# Nanobody mutations against an ABM domain-containing protein

The target was an ABM domain-containing protein from Alphaproteobacteria.

Target sequence: MKTRRLPPRGKKGSGLVVMKGERMITEIVEFKVKPGTADDFMKGVKASEELFKNAPGFIGLELHHQIEDPRVFVLLIQWETLAHHMEIFRNSPAFAAWRGNVGEYFAEPPRLQHSETKLRY

Starting nanobody, numbered sequentially along its chain: QLQLQESGPGLVKPSETLSLTCTVSGGSVSNGSYMWGWIRQPPGKGLEWIGHIYNGEYTFYEPSLENRVTISVDTSKNQFSLKLSSVTAADTAVYYCARETLFGIIDHRGQGTLVTVSS

Modelled complex:
């Protein structure tokens, strides 16, 4: 078993978050939706609000509608760790419900990646 | 071009362990944009998802099989594998290895290999 506990998981104070051993990540998902389904897709994301808010390690979610191609959406989800997304949420009933709320609108498989914030101004 | 090829014994005795390997060419099992999984098709039935592995580490298995299934990755050989323990005649099927997107959509699979469970 691998243990990384230095420093402990952070506690916010004065806008500073101190975290040890694990790093916050951003889930980045690009969706291209079927013609005429953009509003239904957005309703599906909104209907999933409690699925994400109740998920262990969920921090926040933004849905972006691409200006250049109105069939494209980008979802940005902040998780406390990669494991919270890919192990816990991904294997939960909430994930199945989330996929059920939006999956019928995909024109193609969503592109999903993870990133760490390395620089913020 | 990505290719997935199943290999392993085509005949397994009841109560033993079914063991299959998928060799990946034209891509990498270490590609963090994908999960690597197994599906099967019993004779005369539809496709059944078995499970997958992400990042060589995070696994999720079909609940009815989860006590008998292990999926693992060998990055040095660019392979991933399936072990299914305590097999019965019900486990006779064509087994396919597959690549999944991180949203759980299968976008490639192998040709399949028949595994018969018989004494």
């Amino acid at each position: 078993m691998k243990t990384r506990r230095l420093p402990p998981r952070g506690k916010k104070g004065s806008g500073l978050v101190v975290m040890k051993g694990e790093r916050m990540i951003t889930e980045i998902v690009e969706f291209k939706v079927k013609p005429g389904t953009a509003d239904d897709f957005m309703k599906g994301v909104k209907a999933s609000e409690e699925l994400f808010k109740n998920a262990p390690g969920f921090i926040g979610l933004e849905l972006h509608h691409q200006i250049e191609d109105p069939r494209v959406f980008v979802l940005l989800i902040q998780w406390e760790t990669l494991a919270h997304h890919m192990e816990i949420f991904r294997n939960s009933p909430a994930f199945a419900a989330w996929r059920g709320n939006v999956g019928e609108y995909f024109a193609e498989p969503p592109r999903l990646q993870h990133s760490e914030t390395k620089l913020r101004y | 071009q990505l290719q997935l090829q199943e290999s392993g014994p085509g005949l397994v005795k009841p109560s033993e362990t079914l063991s299959l390997t998928c060799t990946v060419s034209g891509g990498s099992v270490s590609n963090g944009s994908y999960m690597w999984g197994w599906i099967r098709q019993p004779p005369g039935k539809g496709l059944e998802w078995i499970g997958h592995i992400y990042n060589g580490e995070y696994t999720f298995y079909e609940p009815s099989l989860e006590n008998r299934v292990t999926i693992s990755v060998d990055t040095s050989k660019n392979q991933f594998s399936l072990k299914l323990s305590s097999v019965t005649a019900a486990d006779t099927a064509v087994y396919y290895c597959a690549r999944e997107t991180l949203f759980g959509i299968i976008d490639h699979r192998g040709q399949g290999t028949l595994v018969t469970v018989s004494s």

All structures and binding outcomes described here were computed, not measured.

## CDR2 and the CDR3 loop

The first candidate had serine in place of Tyr54 and leucine in place of Phe60, both in the binder's CDR2. The predicted effect on binding was negative. Tyr54 had rested against target Met86 and Phe60 against target Asn91, whereas the variant could not be placed reliably on the target. Lost aromatic surface may have mattered, but the two mutations could not be judged separately. The starting design remained the running best.

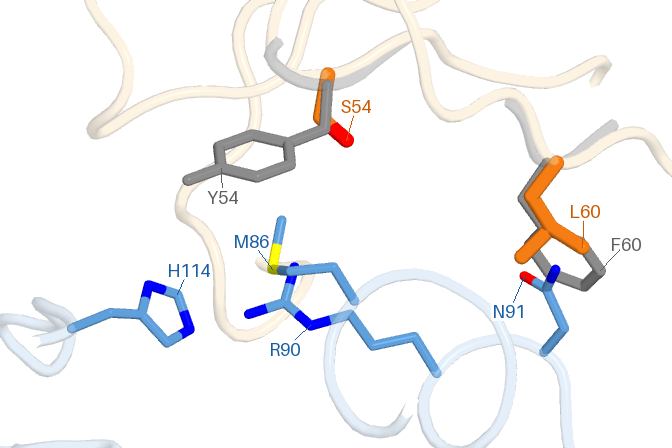
Serine in place of Tyr54 and leucine in place of Phe60, with old side chains gray, new ones orange, and target Met86, Arg90, Asn91 and His114 blue. Here and below, any dashes link polar atoms that lie close in one sampled model; the text goes by what most predictions agree on, which may be fewer bonds.

When tryptophan in place of Phe60 and asparagine in place of Phe103 were introduced into the running best, predicted binding was greatly weakened. Phe103, in CDR3, had nestled among target Phe31, Trp98, Arg99, Phe106 and Pro110. A small polar amide probably suited this largely nonpolar pocket poorly, although no dependable complex emerged and the tryptophan may also have contributed.

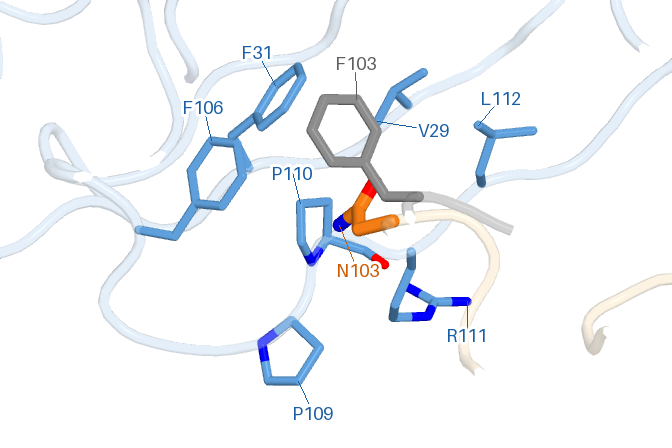
Asparagine in place of Phe103, overlaid on the earlier design's pose, with target Phe31, Phe106 and Pro110.

The candidate with methionine in place of Gly104 was predicted to bind less avidly than the running best. The backbone of this CDR3 glycine had formed a hydrogen bond to target Arg99. The variant's position was uncertain, but an added side chain may have crowded the loop or restricted its shape.

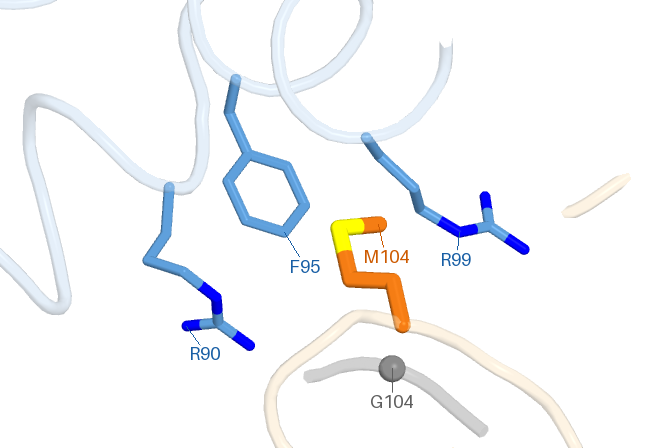
Methionine in place of Gly104, with target Arg90, Phe95 and Arg99.

In the computational screen, tryptophan in place of Gly104 was predicted to weaken binding. Again no clear arrangement emerged beside target Arg99. Since a flexible chain and a rigid ring both fared worse, the position seemed to favor the small size or backbone freedom of glycine.

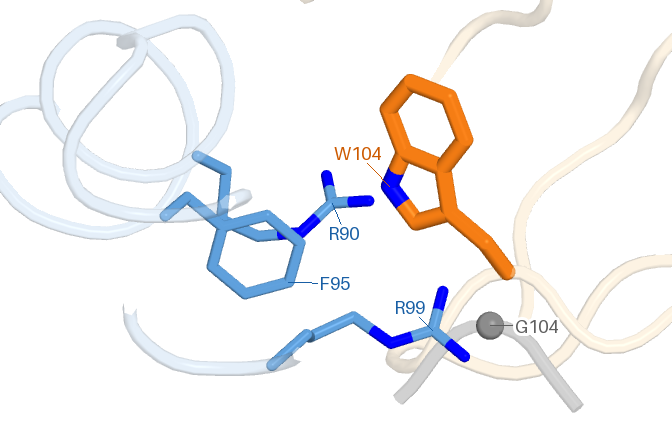
Tryptophan in place of Gly104, with target Arg90, Phe95 and Arg99.

## CDR1 alongside CDR3

Under glutamine in place of Met35 together with tryptophan in place of Gly104, predicted affinity went down sharply. Met35, in CDR1, had only grazed target Met86 and Arg90, and the variant had no trustworthy placement. The drop exceeded that for the tryptophan alone, suggesting that methionine mattered more than its light contacts implied, perhaps by supporting the neighboring loops.

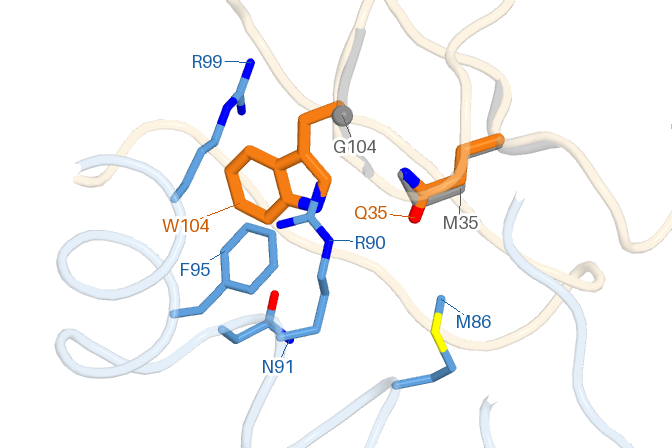
Glutamine in place of Met35 and tryptophan in place of Gly104, overlaid on the earlier design's pose, with target Met86, Arg90 and Arg99.

With tyrosine in place of Met35 and phenylalanine in place of Leu102, modelled binding weakened. Leu102, in CDR3, had lain against target Leu112 and made a backbone hydrogen bond to target Arg90, which Met35 also brushed. Two rings may have been too bulky here, but the complex was too uncertain to implicate either.

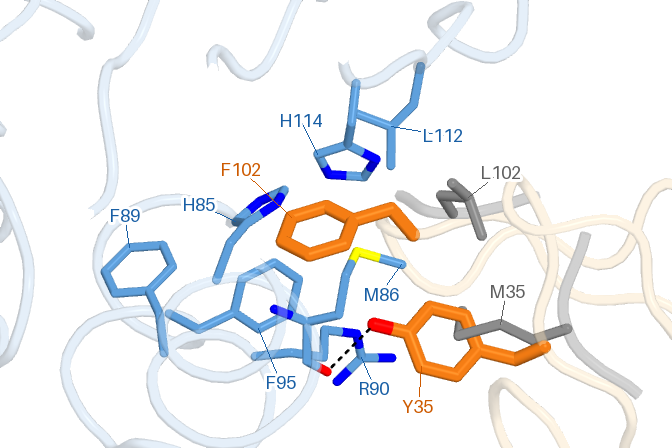
Tyrosine in place of Met35 and phenylalanine in place of Leu102, with target Met86, Arg90 and Leu112.

## The CDR3 pocket and its rim

The predicted effect of arginine in place of Ile105 was strongly negative. Isoleucine had leaned on Pro109 in a target loop, and the variant found no convincing orientation. Proline offers a nonpolar ring, which was probably a poor partner for a charged side chain.

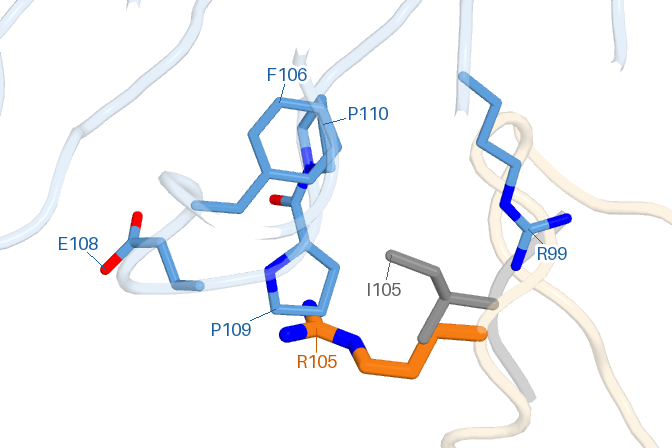
Arginine in place of Ile105, overlaid on the earlier design's pose, with target Glu108, Pro109 and Pro110.

When tryptophan in place of Phe103 was introduced, predicted binding improved. The indole kept the contacts with target Phe31, Arg99, Phe106 and Pro110 and reached target Val29, though contact with target Trp98 lapsed in this model. The backbone hydrogen bond to target Arg99 passed from binder Gly104 to Trp103. The larger ring system probably filled the pocket more completely, and this candidate became the running best.

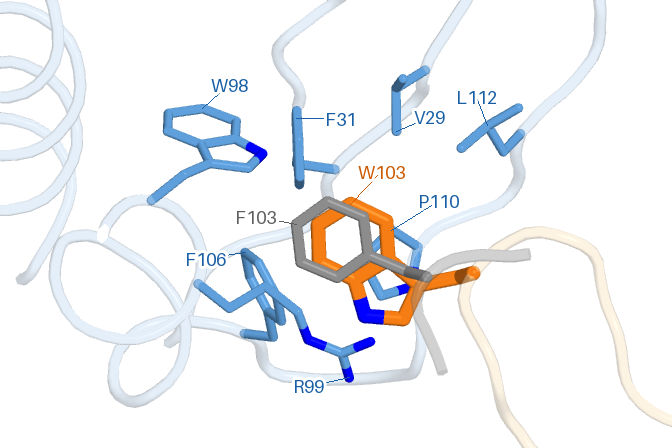
Tryptophan in place of Phe103, with target Val29, Phe31, Trp98, Arg99 and Phe106.

The candidate with arginine in place of Leu102 was expected to bind far less avidly than the running best. Leucine had touched target Leu112 while its backbone bonded to target Arg90, and no reliable complex was obtained with arginine. Its length and charge were probably ill suited to a site beside a nonpolar residue and another arginine.

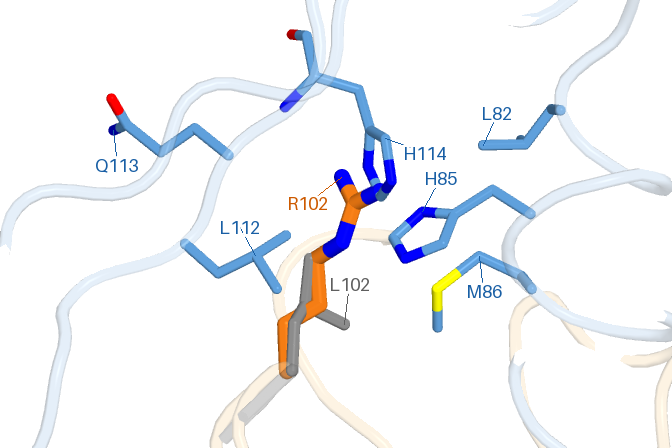
Arginine in place of Leu102, overlaid on the earlier design's pose, with target Met86, Leu112 and His114.

## The target's helical face and proline loop

Glutamate in place of Tyr58 was predicted in the screen to weaken binding. This CDR2 tyrosine had lain across Ala83 and Glu87 on a target helix. Glutamate lost the alanine contact and brought its negative charge close to that of target Glu87, making repulsion a plausible cause. A new contact between binder Leu102 and target Met86 did not compensate.

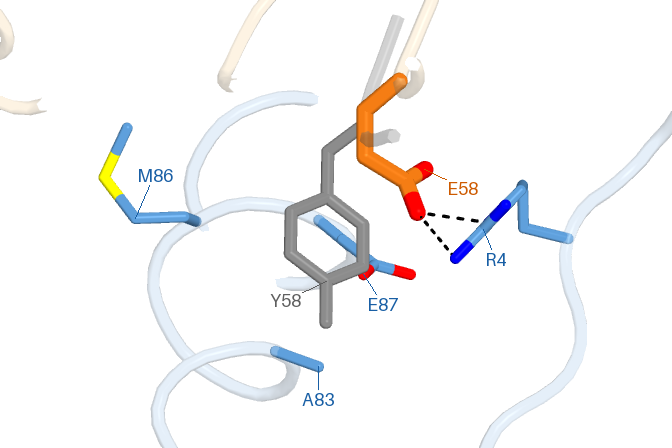
Glutamate in place of Tyr58, with target Ala83, Met86 and Glu87.

Under phenylalanine in place of Tyr58 and tyrosine in place of Ile105, computed affinity went up. Phe58 retained target Ala83 and Glu87 and added target Met86, while Tyr105 covered target Pro110 as well as Pro109. Aromatic rings often stack well against prolines, but both positions gained contact, so neither could take sole credit. Both mutations entered the running best.

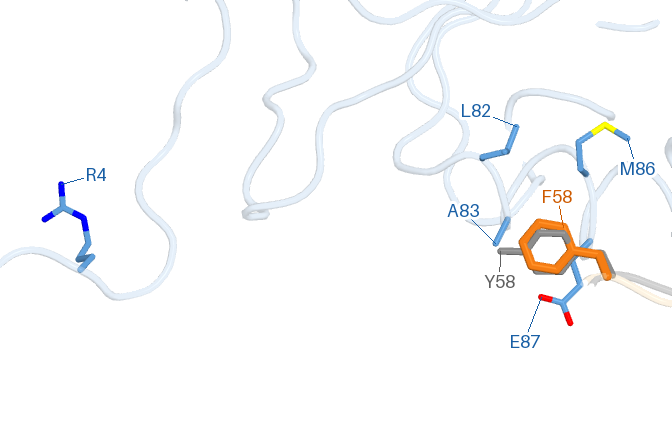
Phenylalanine in place of Tyr58, with target Ala83, Met86 and Glu87.

With leucine in place of Phe60 and lysine in place of Tyr61, predicted binding improved. Leu60 kept the contact with target Asn91, which Lys61 also brushed, whereas Tyr61 had made no consistent contact. Elsewhere, binder Tyr54 and Phe58 both reached target Leu82, while binder Trp103 lost contacts it had by then made with target Trp98 and Val102. CDR2 may have settled differently against the helix, though the responsible mutation was unclear. The pair was carried forward.

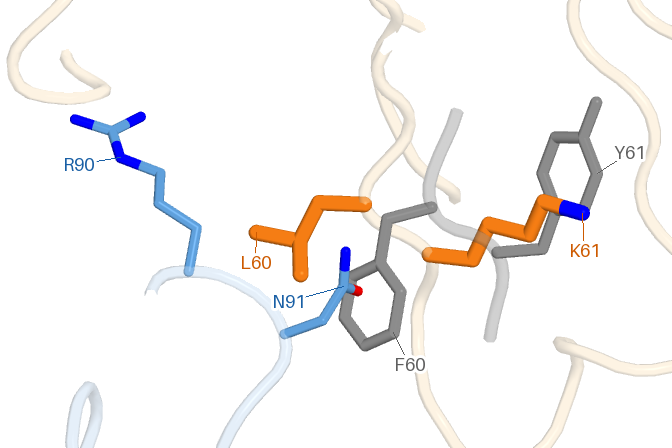
Leucine in place of Phe60 and lysine in place of Tyr61, with target Arg90 and Asn91.

The modelled effect of proline in place of Asn55 and aspartate in place of Leu60 was strongly negative. Proline gave up the asparagine's faint contact with target Leu82, and Asp60 hydrogen-bonded to target Asn91 where leucine had simply rested. Binder Trp103 regained target Trp98, but binder Phe58 lost target Leu82 and Ala83. Proline may have distorted CDR2, or shielding the carboxylate from water may have cost more than the hydrogen bond repaid.

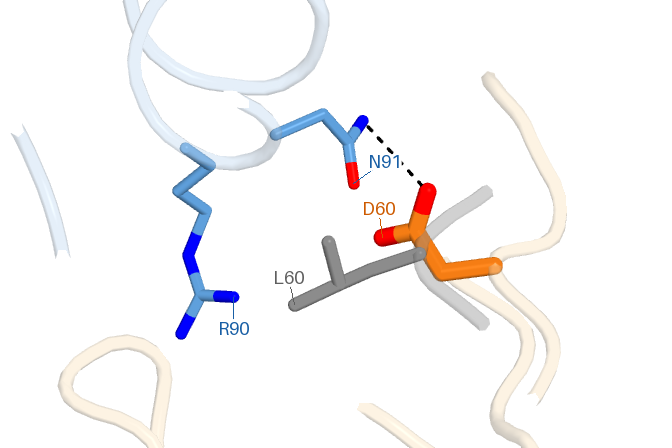
Aspartate in place of Leu60, with target Arg90 and Asn91.

When tyrosine in place of Phe58 was introduced into the running best, predicted binding was essentially unchanged. Both rings met target Leu82, Ala83, Met86 and Glu87, and tyrosine also reached target Arg4. The hydroxyl seemed to matter little, hinting that Tyr105 had driven the earlier paired gain, although CDR2 had changed since then. Phe58 was retained.

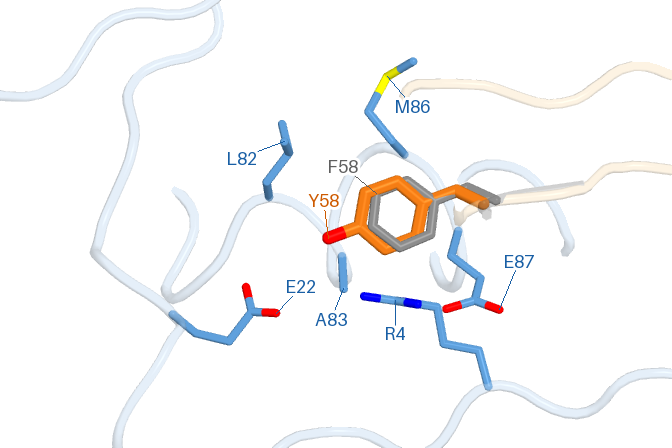
Tyrosine in place of Phe58, with target Arg4, Leu82, Ala83, Met86 and Glu87.

The candidate with methionine in place of Tyr54 was predicted to bind less avidly than the running best. Both side chains touched target Leu82 and Met86, so the contacts did not explain the difference. A rigid ring may have fitted this patch better than a flexible chain.

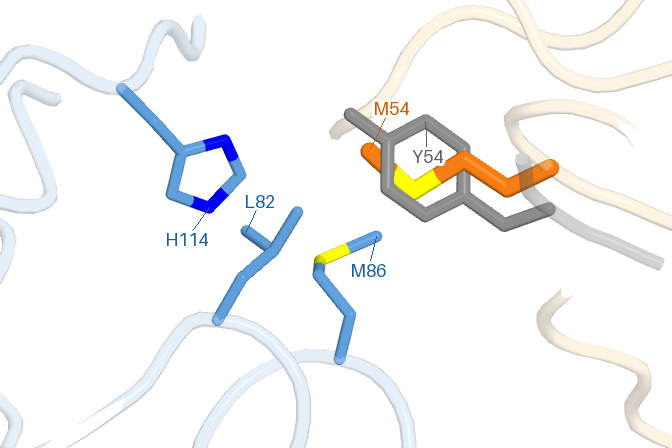
Methionine in place of Tyr54, with target Leu82, Met86 and His114.

In the screen, glycine in place of Leu60 was predicted to strengthen binding. Leucine had pressed against target Asn91, which glycine scarcely reached, so direct contact did not account for the gain. Removing the side chain may have let the nearby backbone sit more comfortably against the target. This candidate became the running best.

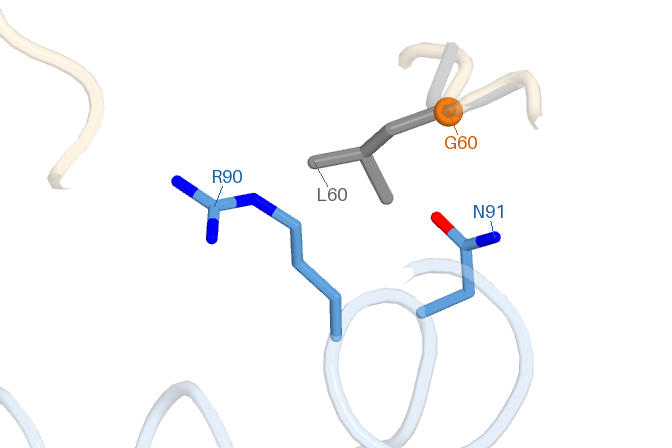
Glycine in place of Leu60, with target Arg90 and Asn91.

With lysine in place of Phe58 and isoleucine in place of Tyr105, computed binding weakened greatly. Phe58 had covered target Leu82, Ala83 and Glu87, and Tyr105 had spanned target Pro109 and Pro110. Although lysine could in principle have paired with the glutamate, no credible complex emerged. Losing both aromatic surfaces was a plausible cause, with each one's share unknown.

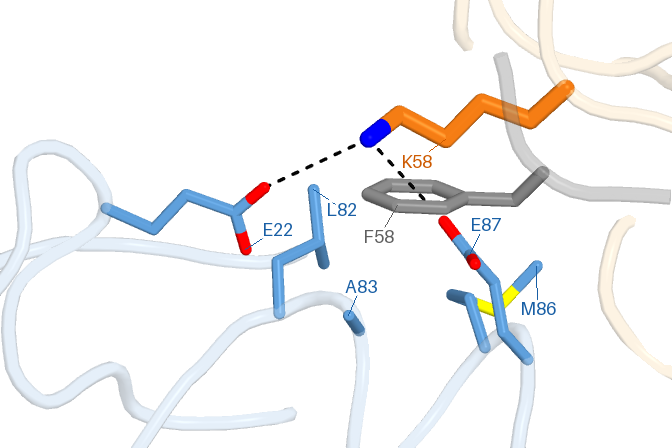
Lysine in place of Phe58, with target Leu82, Ala83 and Glu87.

## The whole interface

The overall best was the candidate that introduced Gly60, and it was predicted to bind far better than the start. It carried phenylalanine in place of Tyr58, glycine in place of Phe60, lysine in place of Tyr61, tryptophan in place of Phe103 and tyrosine in place of Ile105.

Final sequence: QLQLQESGPGLVKPSETLSLTCTVSGGSVSNGSYMWGWIRQPPGKGLEWIGHIYNGEFTGKEPSLENRVTISVDTSKNQFSLKLSSVTAADTAVYYCARETLWGYIDHRGQGTLVTVSS

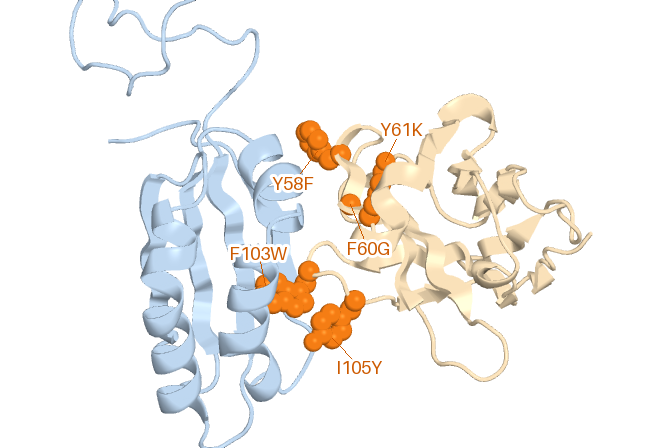
The final complex, with the target pale blue, the binder pale orange and side chains that differ from the start as orange spheres.

In this confidently modelled complex, CDR3 and CDR2 carried most of the interface. In CDR3, the predictions favored tryptophan at binder position 103, filling the pocket around target Val29, Phe31, Trp98 and Phe106 while its backbone bonded to target Arg90 and Arg99. Around it they favored leucine at 102 against target Leu112, glycine at 104, and probably tyrosine at 105 across the target's prolines.

Along the target's helical face, they favored tyrosine at binder position 54, either phenylalanine or tyrosine at 58, and CDR1's Met35 against target Met86 and Arg90. Glycine was preferred to leucine at binder position 60, next to Thr59, whose backbone bonded to target Asn91. Binder Lys61 was never tested alone.

The predictions argued against charge at binder positions 58, 102 and 105 and against bulk at 104. Less certainly, because the mutations came in pairs, they also disfavored a small polar residue at 103, proline at 55 and aspartate at 60.